# Reading a nanobody interface against a HicA toxin

The target is a HicA family toxin of a type II toxin-antitoxin system from Pseudomonadota.

Target sequence: MNGREFVRRARGYAKRTSQAFSFDARRGKGSHGVLYLGDRRTVVQHGELKPGTLRNMLRQLEIPKEDF

Starting nanobody, numbered sequentially along its chain: QVQLQESGGGLVQAGGSLRLSCAASGRIPNIPFMGWYRQAPGKERELVATINRSGKPDYADSVRGRFTIARDNAKNTVYLQMNSLNPEDTAVYYCNAMVDKPSSPRLGQYWGQGTQVTVSS

Folding the sequences together gives this model.
């Protein structure tokens, strides 16, 4: 999946779990942004996410893989 | 080290409006987002709205189209304009700030003391 799809799914997870959500895109650059979920955060890179990167992002946000 | 001061609560009749303010003071580091929560008697605290440092808001469905959150970064203040109020909006409203902390995997959370909003029919 790519970074845009990750942000979309993370927003859905935040709504299902009643957690605060924010995505702070880098100002007009598009290279990456920071996603905030509750009191946690992860960097979201532009483009396709490698499986290891995706696993790390889910771990940092404490999102169970089965709920994503 | 961040103190949050809410103001603007009070009593209003249904259909009325109120504007809440929350000023952040102290050693003010990077605050990626701020927001408002509310808690009615006998209910759990619920998220109302958040706003990031670029001014992009996010709202709970229950306040859609009636509330507007805004942020003045120069004053480190967030506002909640509440229109078309109804009795179900009666609650204590809490300001919240999430603060980036270097070397920490988690944001610091800071809360105001709350301001009462009461909407009479």
């Amino acid at each position: 999946m790519n970074g845009r799809e990750f942000v979309r799914r993370a927003r859905g997870y935040a709504k299902r779990t009643s957690q605060a959500f924010s995505f702070d895109a880098r100002r007009g650059k598009g290279s990456h942004g920071v996603l905030y979920l509750g009191d946690r955060r992860t960097v979201v890179q532009h483009g396709e996410l490698k499986p290891g990167t995706l696993r790390n992002m889910l771990r940092q946000l404490e999102i169970p893989k089965e709920d994503f | 080290q961040v103190q949050l001061q809410e103001s603007g609560g009070g009593l209003v009749q249904a259909g009325g409006s109120l504007r809440l303010s929350c000023a952040a003071s102290g050693r003010i580091p990077n605050i990626p987002f701020m927001g408002w929560y509310r808690q009615a008697p006998g209910k759990e605290r619920e998220l109302v709205a958040t706003i990031n440092r670029s001014g992009k808001p996010d709202y709970a469905d229950s306040v859609r189209g009636r509330f507007t959150i805004a942020r003045d970064n120069a004053k480190n203040t967030v506002y909640l304009q509440m229109n078309s109020l109804n009795p179900e909006d009666t609650a204590v409203y809490y300001c919240n700030a999430m603060v980036d902390k270097p070397s920490s995997p988690r944001l610091g959370q800071y809360w105001g003391q709350g301001t009462q909003v009461t909407v009479s029919s």

All structures and binding outcomes here are computed predictions, and none comes from an assay.

## Design 1: Arg106 to Val

Does the binder need the charge on Arg106 in CDR3?

Result: The swap is predicted to be harmless. Valine only grazes target Asp39 and Arg40 and gives up salt bridges to Asp39 and Glu62. Relief from the like charge of Arg40, and new binder contacts with target Arg41, may compensate. The starting sequence remains the template, the running best on which each design is built and judged.

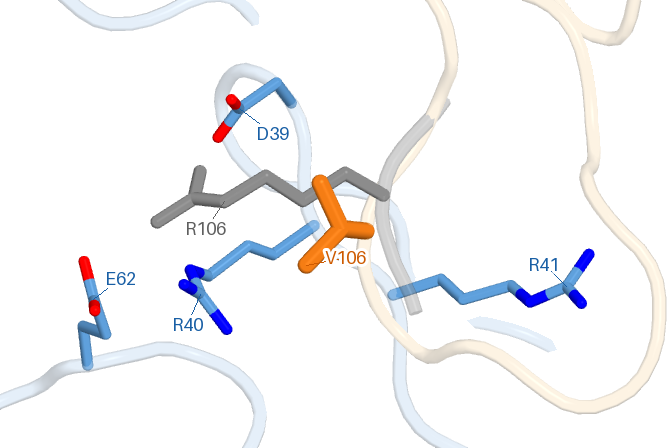
Arg106 to Val near target Asp39, Arg40, Arg41 and Glu62, with the old side chain gray, the new one orange and the target blue. Only one of the repeated predictions is pictured each time, with dashes for its possible hydrogen bonds; only those that persist from model to model count as bonds in the text.

## Design 2: Met98 to Arg, Gln109 to Lys

What does more positive charge in CDR3 do?

Result: Predicted affinity holds steady. Arg98 hydrogen-bonds to the backbone of target Gly38, and Lys109 adds a salt bridge to target Asp39. However, binder Arg106 and Asp58 lose their bridges to target Asp39 and Arg11, so gains and losses may cancel.

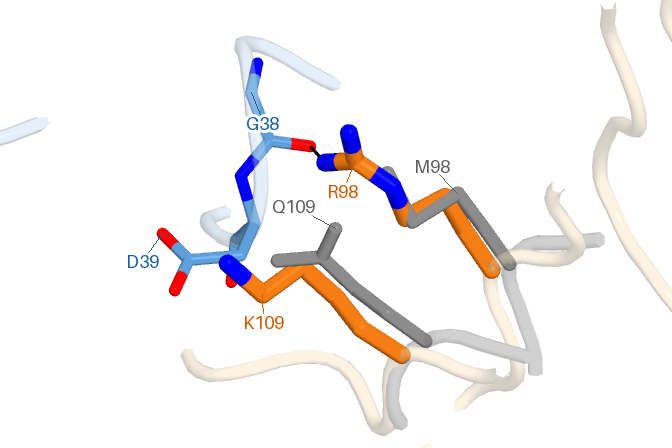
Met98 to Arg and Gln109 to Lys beside target Gly38 and Asp39.

## Design 3: Thr50 to Lys, Asp100 to Gly

How does a lysine in CDR2 fare alongside a glycine in CDR3?

Result: This design is predicted to bind more weakly, and has no reliable pose. Glycine cannot keep Asp100's hydrogen bond to target Tyr36 or its salt bridge to Arg41. Lysine may also crowd target Ala20 and Phe21, which Thr50 only brushes. Either could be responsible.

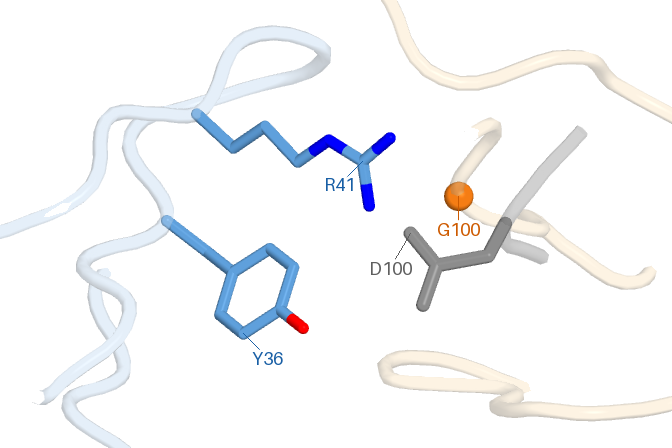
Asp100 to Gly with target Tyr36 and Arg41.

## Design 4: Arg53 to His, Arg106 to Glu

Can the binder spare these arginines in CDR2 and CDR3?

Result: Predicted binding is about the same. His53 loses the salt bridge to target Asp24, and Glu106 faces the like charge of target Asp39. Both swaps also remove a positive charge from beside a target arginine, Arg27 and Arg40 respectively, which may offset the cost.

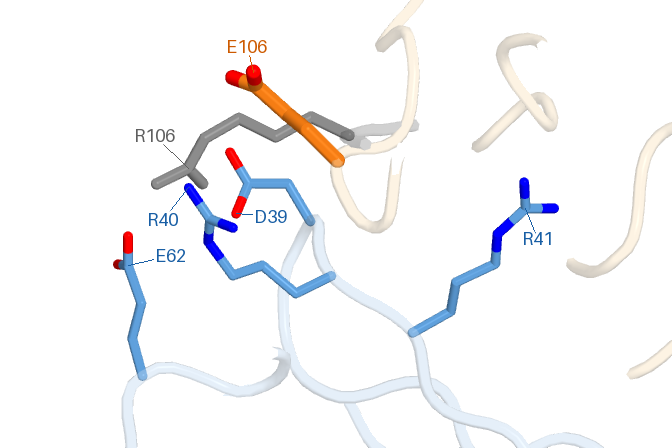
Arg106 to Glu among target Asp39, Arg40, Arg41 and Glu62.

## Design 5: Gly108 to Asp, Gln109 to Ser

What happens when the end of CDR3 changes?

Result: The pair is predicted to be harmless. Position 108 makes no lasting contact either way, and Ser109 loses glutamine's packing on target Asp39. New contacts from binder Asp100, Pro105 and Leu107 with target Arg40 and Arg41 may make up for it.

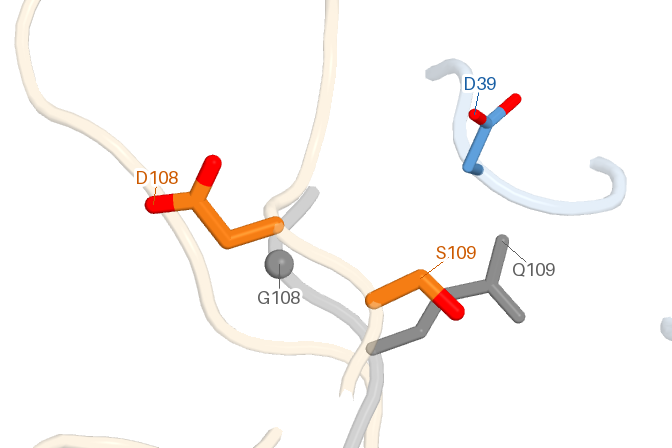
Gly108 to Asp and Gln109 to Ser near target Asp39.

## Design 6: Lys56 to Ser, Leu107 to Val

Do shorter side chains suit these CDR2 and CDR3 positions?

Result: Predicted affinity falls, and the pose becomes uncertain. Removing Lys56 should ease repulsion from target Arg11, so suspicion rests on Val107, though it is not tested alone. Leu107 lies against target Tyr36 and Asp39 and pairs backbones with Asp39, a fit that branched valine may disturb.

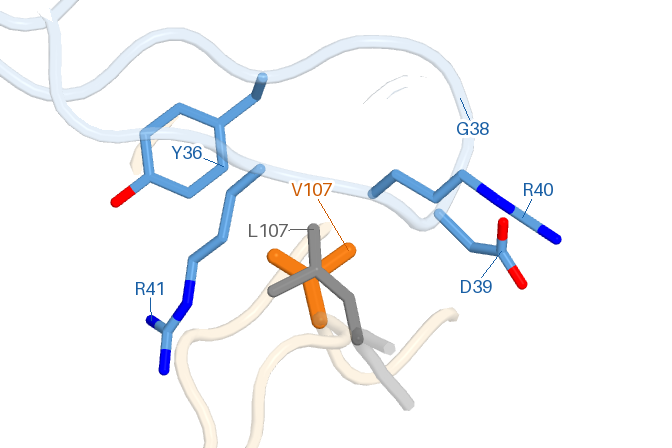
Leu107 to Val beside target Tyr36, Asp39 and Arg41.

## Design 7: Phe33 to Tyr, Ser54 to His

What comes of a hydroxyl in CDR1 and an imidazole in CDR2?

Result: Together they are predicted to be helpful, and this design becomes the template. Tyr33 keeps phenylalanine's packing on target Ala20, Ser22 and Tyr36 while adding a hydrogen bond to the Gly38 backbone. His54 hydrogen-bonds to target Asp24, which serine hardly reaches. Binder Leu47, in the framework, also settles against target Ala20.

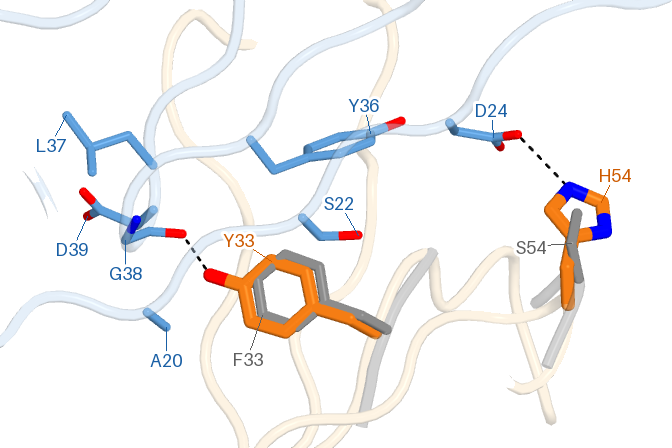
Phe33 to Tyr and Ser54 to His with target Ala20, Ser22, Asp24, Tyr36 and Gly38.

## Design 8: Asp58 to Glu, Met98 to Tyr

Is there room for a longer acid in CDR2 and a ring in CDR3?

Result: The design is predicted to bind more tightly and takes over as the template. Glu58 keeps the salt bridge to target Arg11 and now rests on Phe21. Tyr98 covers target Ala20, Gly38 and Asp39, where methionine makes little contact. The added packing plausibly outweighs a lost hydrogen bond from binder Tyr59's backbone to target Lys15.

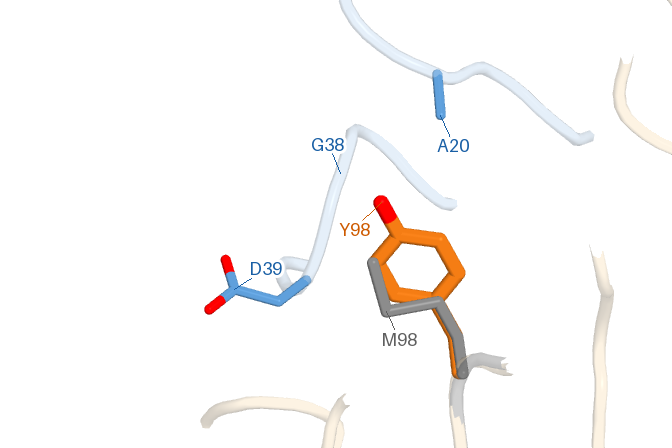
Met98 to Tyr against target Ala20, Gly38 and Asp39.

## Design 9: Tyr33 to Asn, His54 to Tyr

What if position 33 gives up its tyrosine and position 54 gains one?

Result: The combination is predicted to be harmful. Asn33 hydrogen-bonds to target Ser22 but loses the ring's packing and its bond to Gly38. Tyr54 keeps the bond to target Asp24 and adds packing, making position 33 the likelier cause.

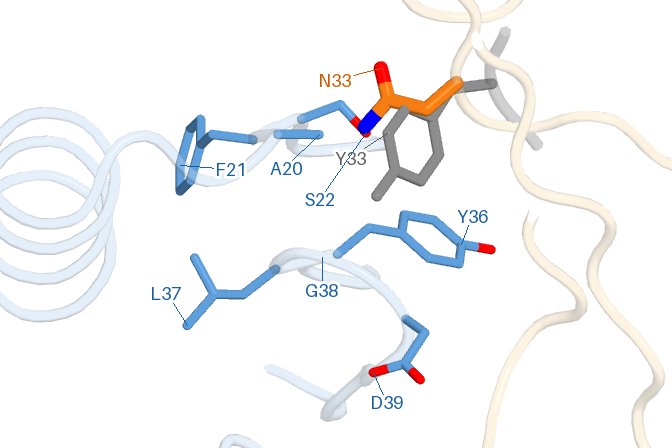
Tyr33 to Asn near target Ala20, Ser22, Tyr36 and Gly38.

## Design 10: Arg53 to Thr, Leu107 to Phe

How does a smaller residue at 53 combine with a larger one at 107?

Result: Predicted affinity falls sharply. Phe107 retains leucine's contacts with target Tyr36, Asp39 and Arg41, and Thr53 loses only a glancing touch on target Asp24. Binder Asn52 does lose its hydrogen bond to the backbone of target Phe23, but the contacts leave the size of the drop unexplained.

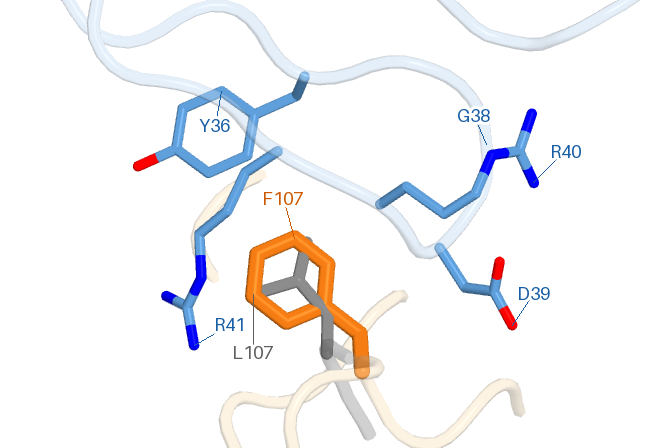
Leu107 to Phe against target Tyr36, Asp39 and Arg41.

## Design 11: Tyr33 to Gly, Lys101 to Arg

What follows from glycine in CDR1 and arginine in CDR3?

Result: This design is predicted to bind much more weakly. Gly33 loses all of tyrosine's contacts, and binder Leu47 leaves target Ala20. Arg101 gains a backbone hydrogen bond to target Arg41, apparently too little to replace the ring.

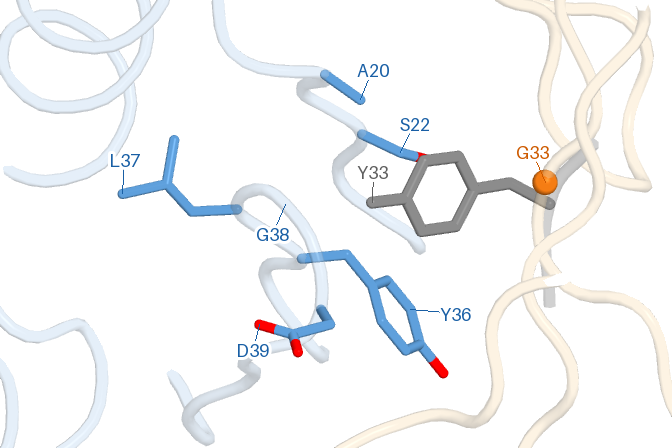
Tyr33 to Gly with target Ala20, Ser22, Tyr36 and Gly38.

## Design 12: Glu58 to Val

Can a hydrophobic residue stand in for this acid?

Result: Predicted affinity falls. Valine loses the salt bridge to target Arg11 and the packing on Phe21, merely skimming Gln19. Binder Thr50 and Asn52 also lose hydrogen bonds to the backbone of target Phe21 and Phe23. This lone swap suggests that the acid holds CDR2 against that strand.

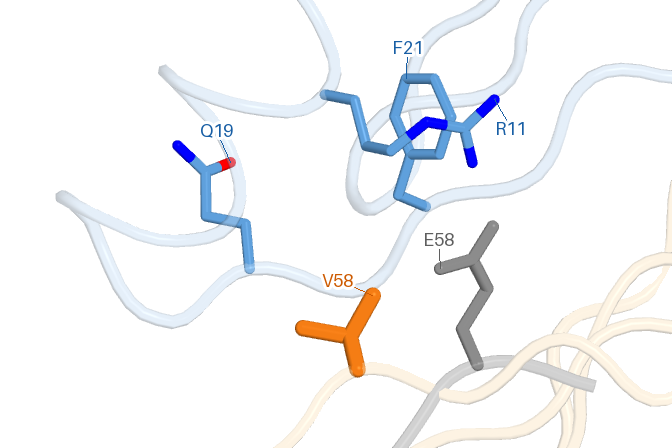
Glu58 to Val near target Arg11, Gln19 and Phe21.

## Design 13: Tyr98 to Arg, Arg106 to Lys

How do these basic replacements suit CDR3?

Result: They are predicted to be very harmful, and no dependable pose emerges. Tyr98's ring no longer covers target Ala20, Gly38 and Asp39. Since position 106 tolerates valine and glutamate in earlier designs, the lost ring is the stronger suspect, though Lys106 may contribute.

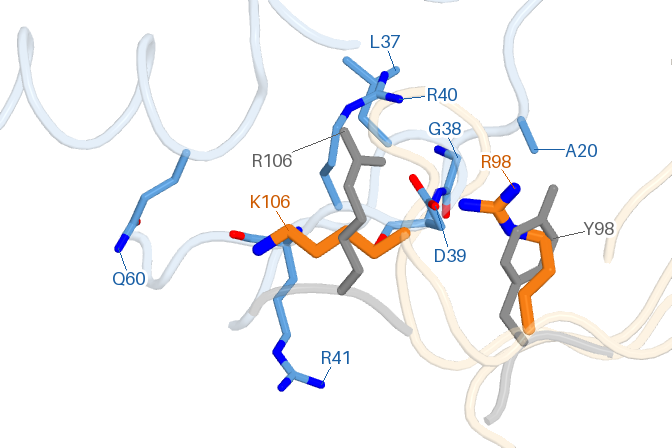
Tyr98 to Arg and Arg106 to Lys, laid onto the earlier design's pose, near target Ala20, Gly38, Asp39 and Arg40.

## Design 14: Gln109 to His

Can histidine do glutamine's job at the end of CDR3?

Result: The swap is predicted to be harmful. His109 loses the packing on target Asp39. Ser109 loses it too in Design 5 without a net cost, although on an earlier template and with a partner swap, so this contact may not be the whole explanation.

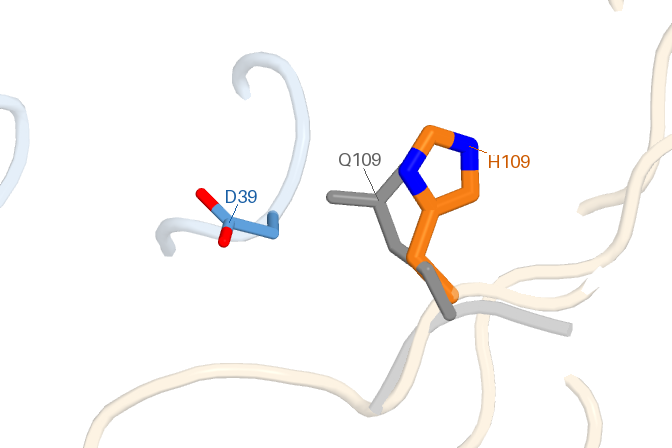
Gln109 to His beside target Asp39.

## Design 15: Asn30 to Ser, Pro32 to Gly

What does trimming CDR1 do?

Result: Predicted affinity rises, and this design is the new template. Position 30 stays clear of the target, and Gly32 has less contact with target Tyr36 than proline does. Elsewhere, binder Asp100 hydrogen-bonds to target Tyr36, while Glu58 and Leu107 gain packing on target Arg11 and Arg40. A more flexible loop may let the binder settle better.

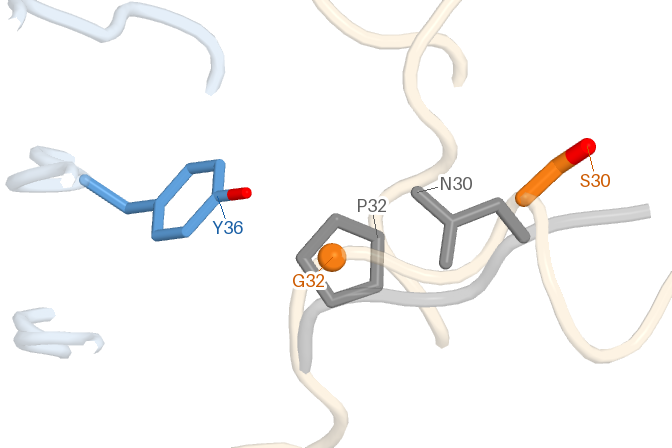
Asn30 to Ser and Pro32 to Gly near target Tyr36.

## Design 16: Glu58 to Trp, Arg106 to Lys

How does a large ring at 58 fare with lysine at 106?

Result: Predicted affinity drops steeply. Trp58 loses target Arg11 and Phe21, and binder Thr50 and Asn52 again lose their bonds to the target strand, as with Val58. Lys106 still touches target Asp39 but forms no salt bridge. The echo of Design 12 points to position 58, without clearing the lysine.

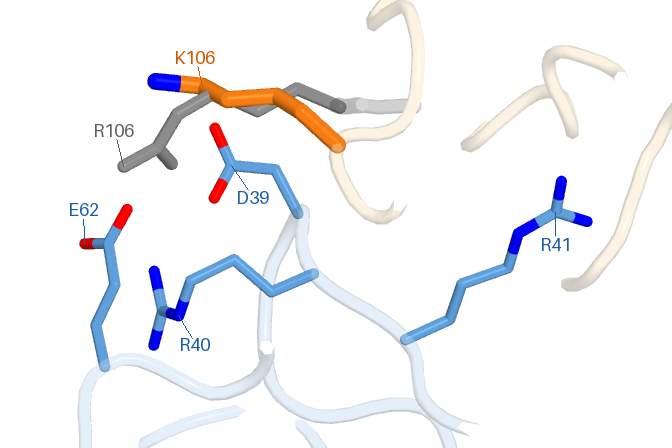
Arg106 to Lys among target Asp39, Arg40, Arg41 and Glu62.

## Design 17: Asp100 to Glu

Does an extra methylene matter in this CDR3 acid?

Result: The swap is predicted to be helpful and is carried into the template. Glu100 keeps the hydrogen bond to target Tyr36 and the salt bridge to Arg41, packs on both, and also forms a bridge to Arg27. Longer reach with the same charge probably explains the gain. Binder Pro105 also pairs backbones with target Arg41.

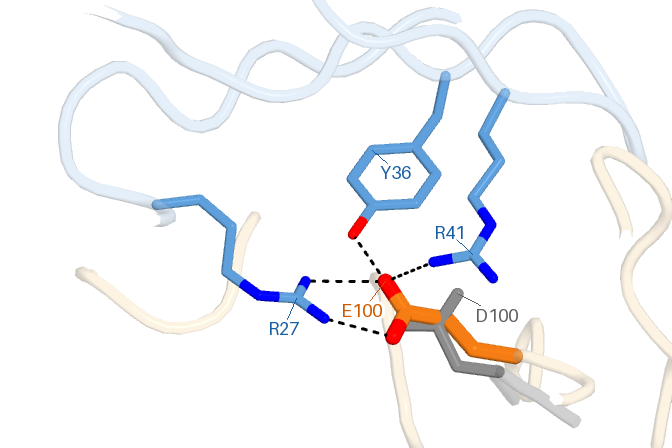
Asp100 to Glu with target Arg27, Tyr36 and Arg41.

## Design 18: Lys101 to Arg

Does it matter which base sits at 101?

Result: Predicted binding is essentially unchanged, so the template keeps lysine. Both residues hydrogen-bond to target Arg41 through their backbone, which needs no particular side chain. This strengthens the case against Gly33 in Design 11.

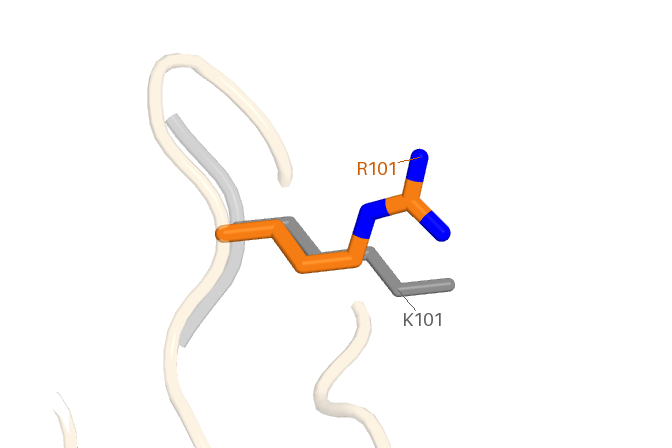
Lys101 to Arg, with no target residue close enough to be drawn.

## Design 19: Tyr33 to Gly, Ser104 to Leu

What happens when CDR1 loses a ring and CDR3 gains a leucine?

Result: The design is predicted to bind far more weakly, with no trustworthy pose. Gly33 again removes the ring that lies on target Ala20, Ser22 and Tyr36. Leu104 replaces a serine whose backbone bonds to target Arg41, and its share of the loss is unknown.

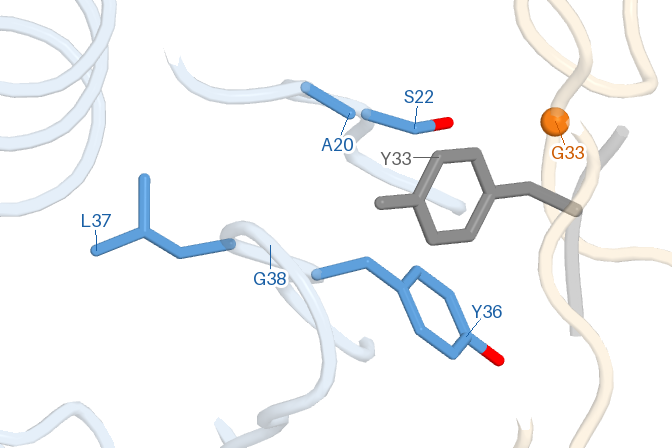
Tyr33 to Gly near target Ala20, Ser22, Tyr36 and Gly38.

## What this target wants from a binder

The best overall is Design 17, which has a confidently modelled interface and is predicted to bind far more tightly than the start. It carries Ser30, Gly32, Tyr33, His54, Glu58, Tyr98 and Glu100.

Final sequence: QVQLQESGGGLVQAGGSLRLSCAASGRIPSIGYMGWYRQAPGKERELVATINRHGKPEYADSVRGRFTIARDNAKNTVYLQMNSLNPEDTAVYYCNAYVEKPSSPRLGQYWGQGTQVTVSS

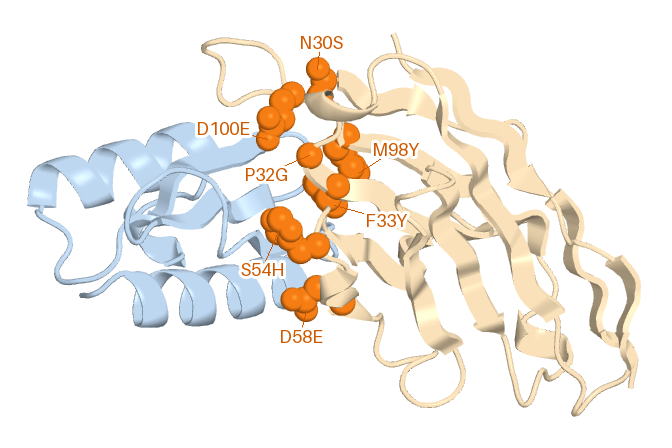
The final complex, with the target pale blue, the binder pale orange and side chains that differ from the start as orange spheres.

The predictions favor glutamates at binder positions 58 and 100, long enough to pack on the target while pairing with its arginines: Arg11 for the former, Arg27 and Arg41 for the latter. These have the clearest support, because each position is tested alone. The predictions also favor tyrosines at 33 and 98, covering the target surface around Ala20, Tyr36 and Gly38, and a hydrogen-bonding residue at 54 for target Asp24, though that evidence comes from paired swaps.

Binder Thr50 and Asn52 bond to the backbone of the target strand at Phe21 and Phe23, while Leu107 and Gln109 lie against target Asp39. All are best kept. Position 101 accepts either lysine or arginine, and 106 can do without its salt bridges, at least on the starting template.

The predictions argue against small residues at 33, hydrophobic residues at 58 and histidine at 109. Designs that remove the acid at 100, the ring at 98 or the leucine at 107, or that put lysine at 106, also lose predicted affinity, although a partner swap may be responsible in each case.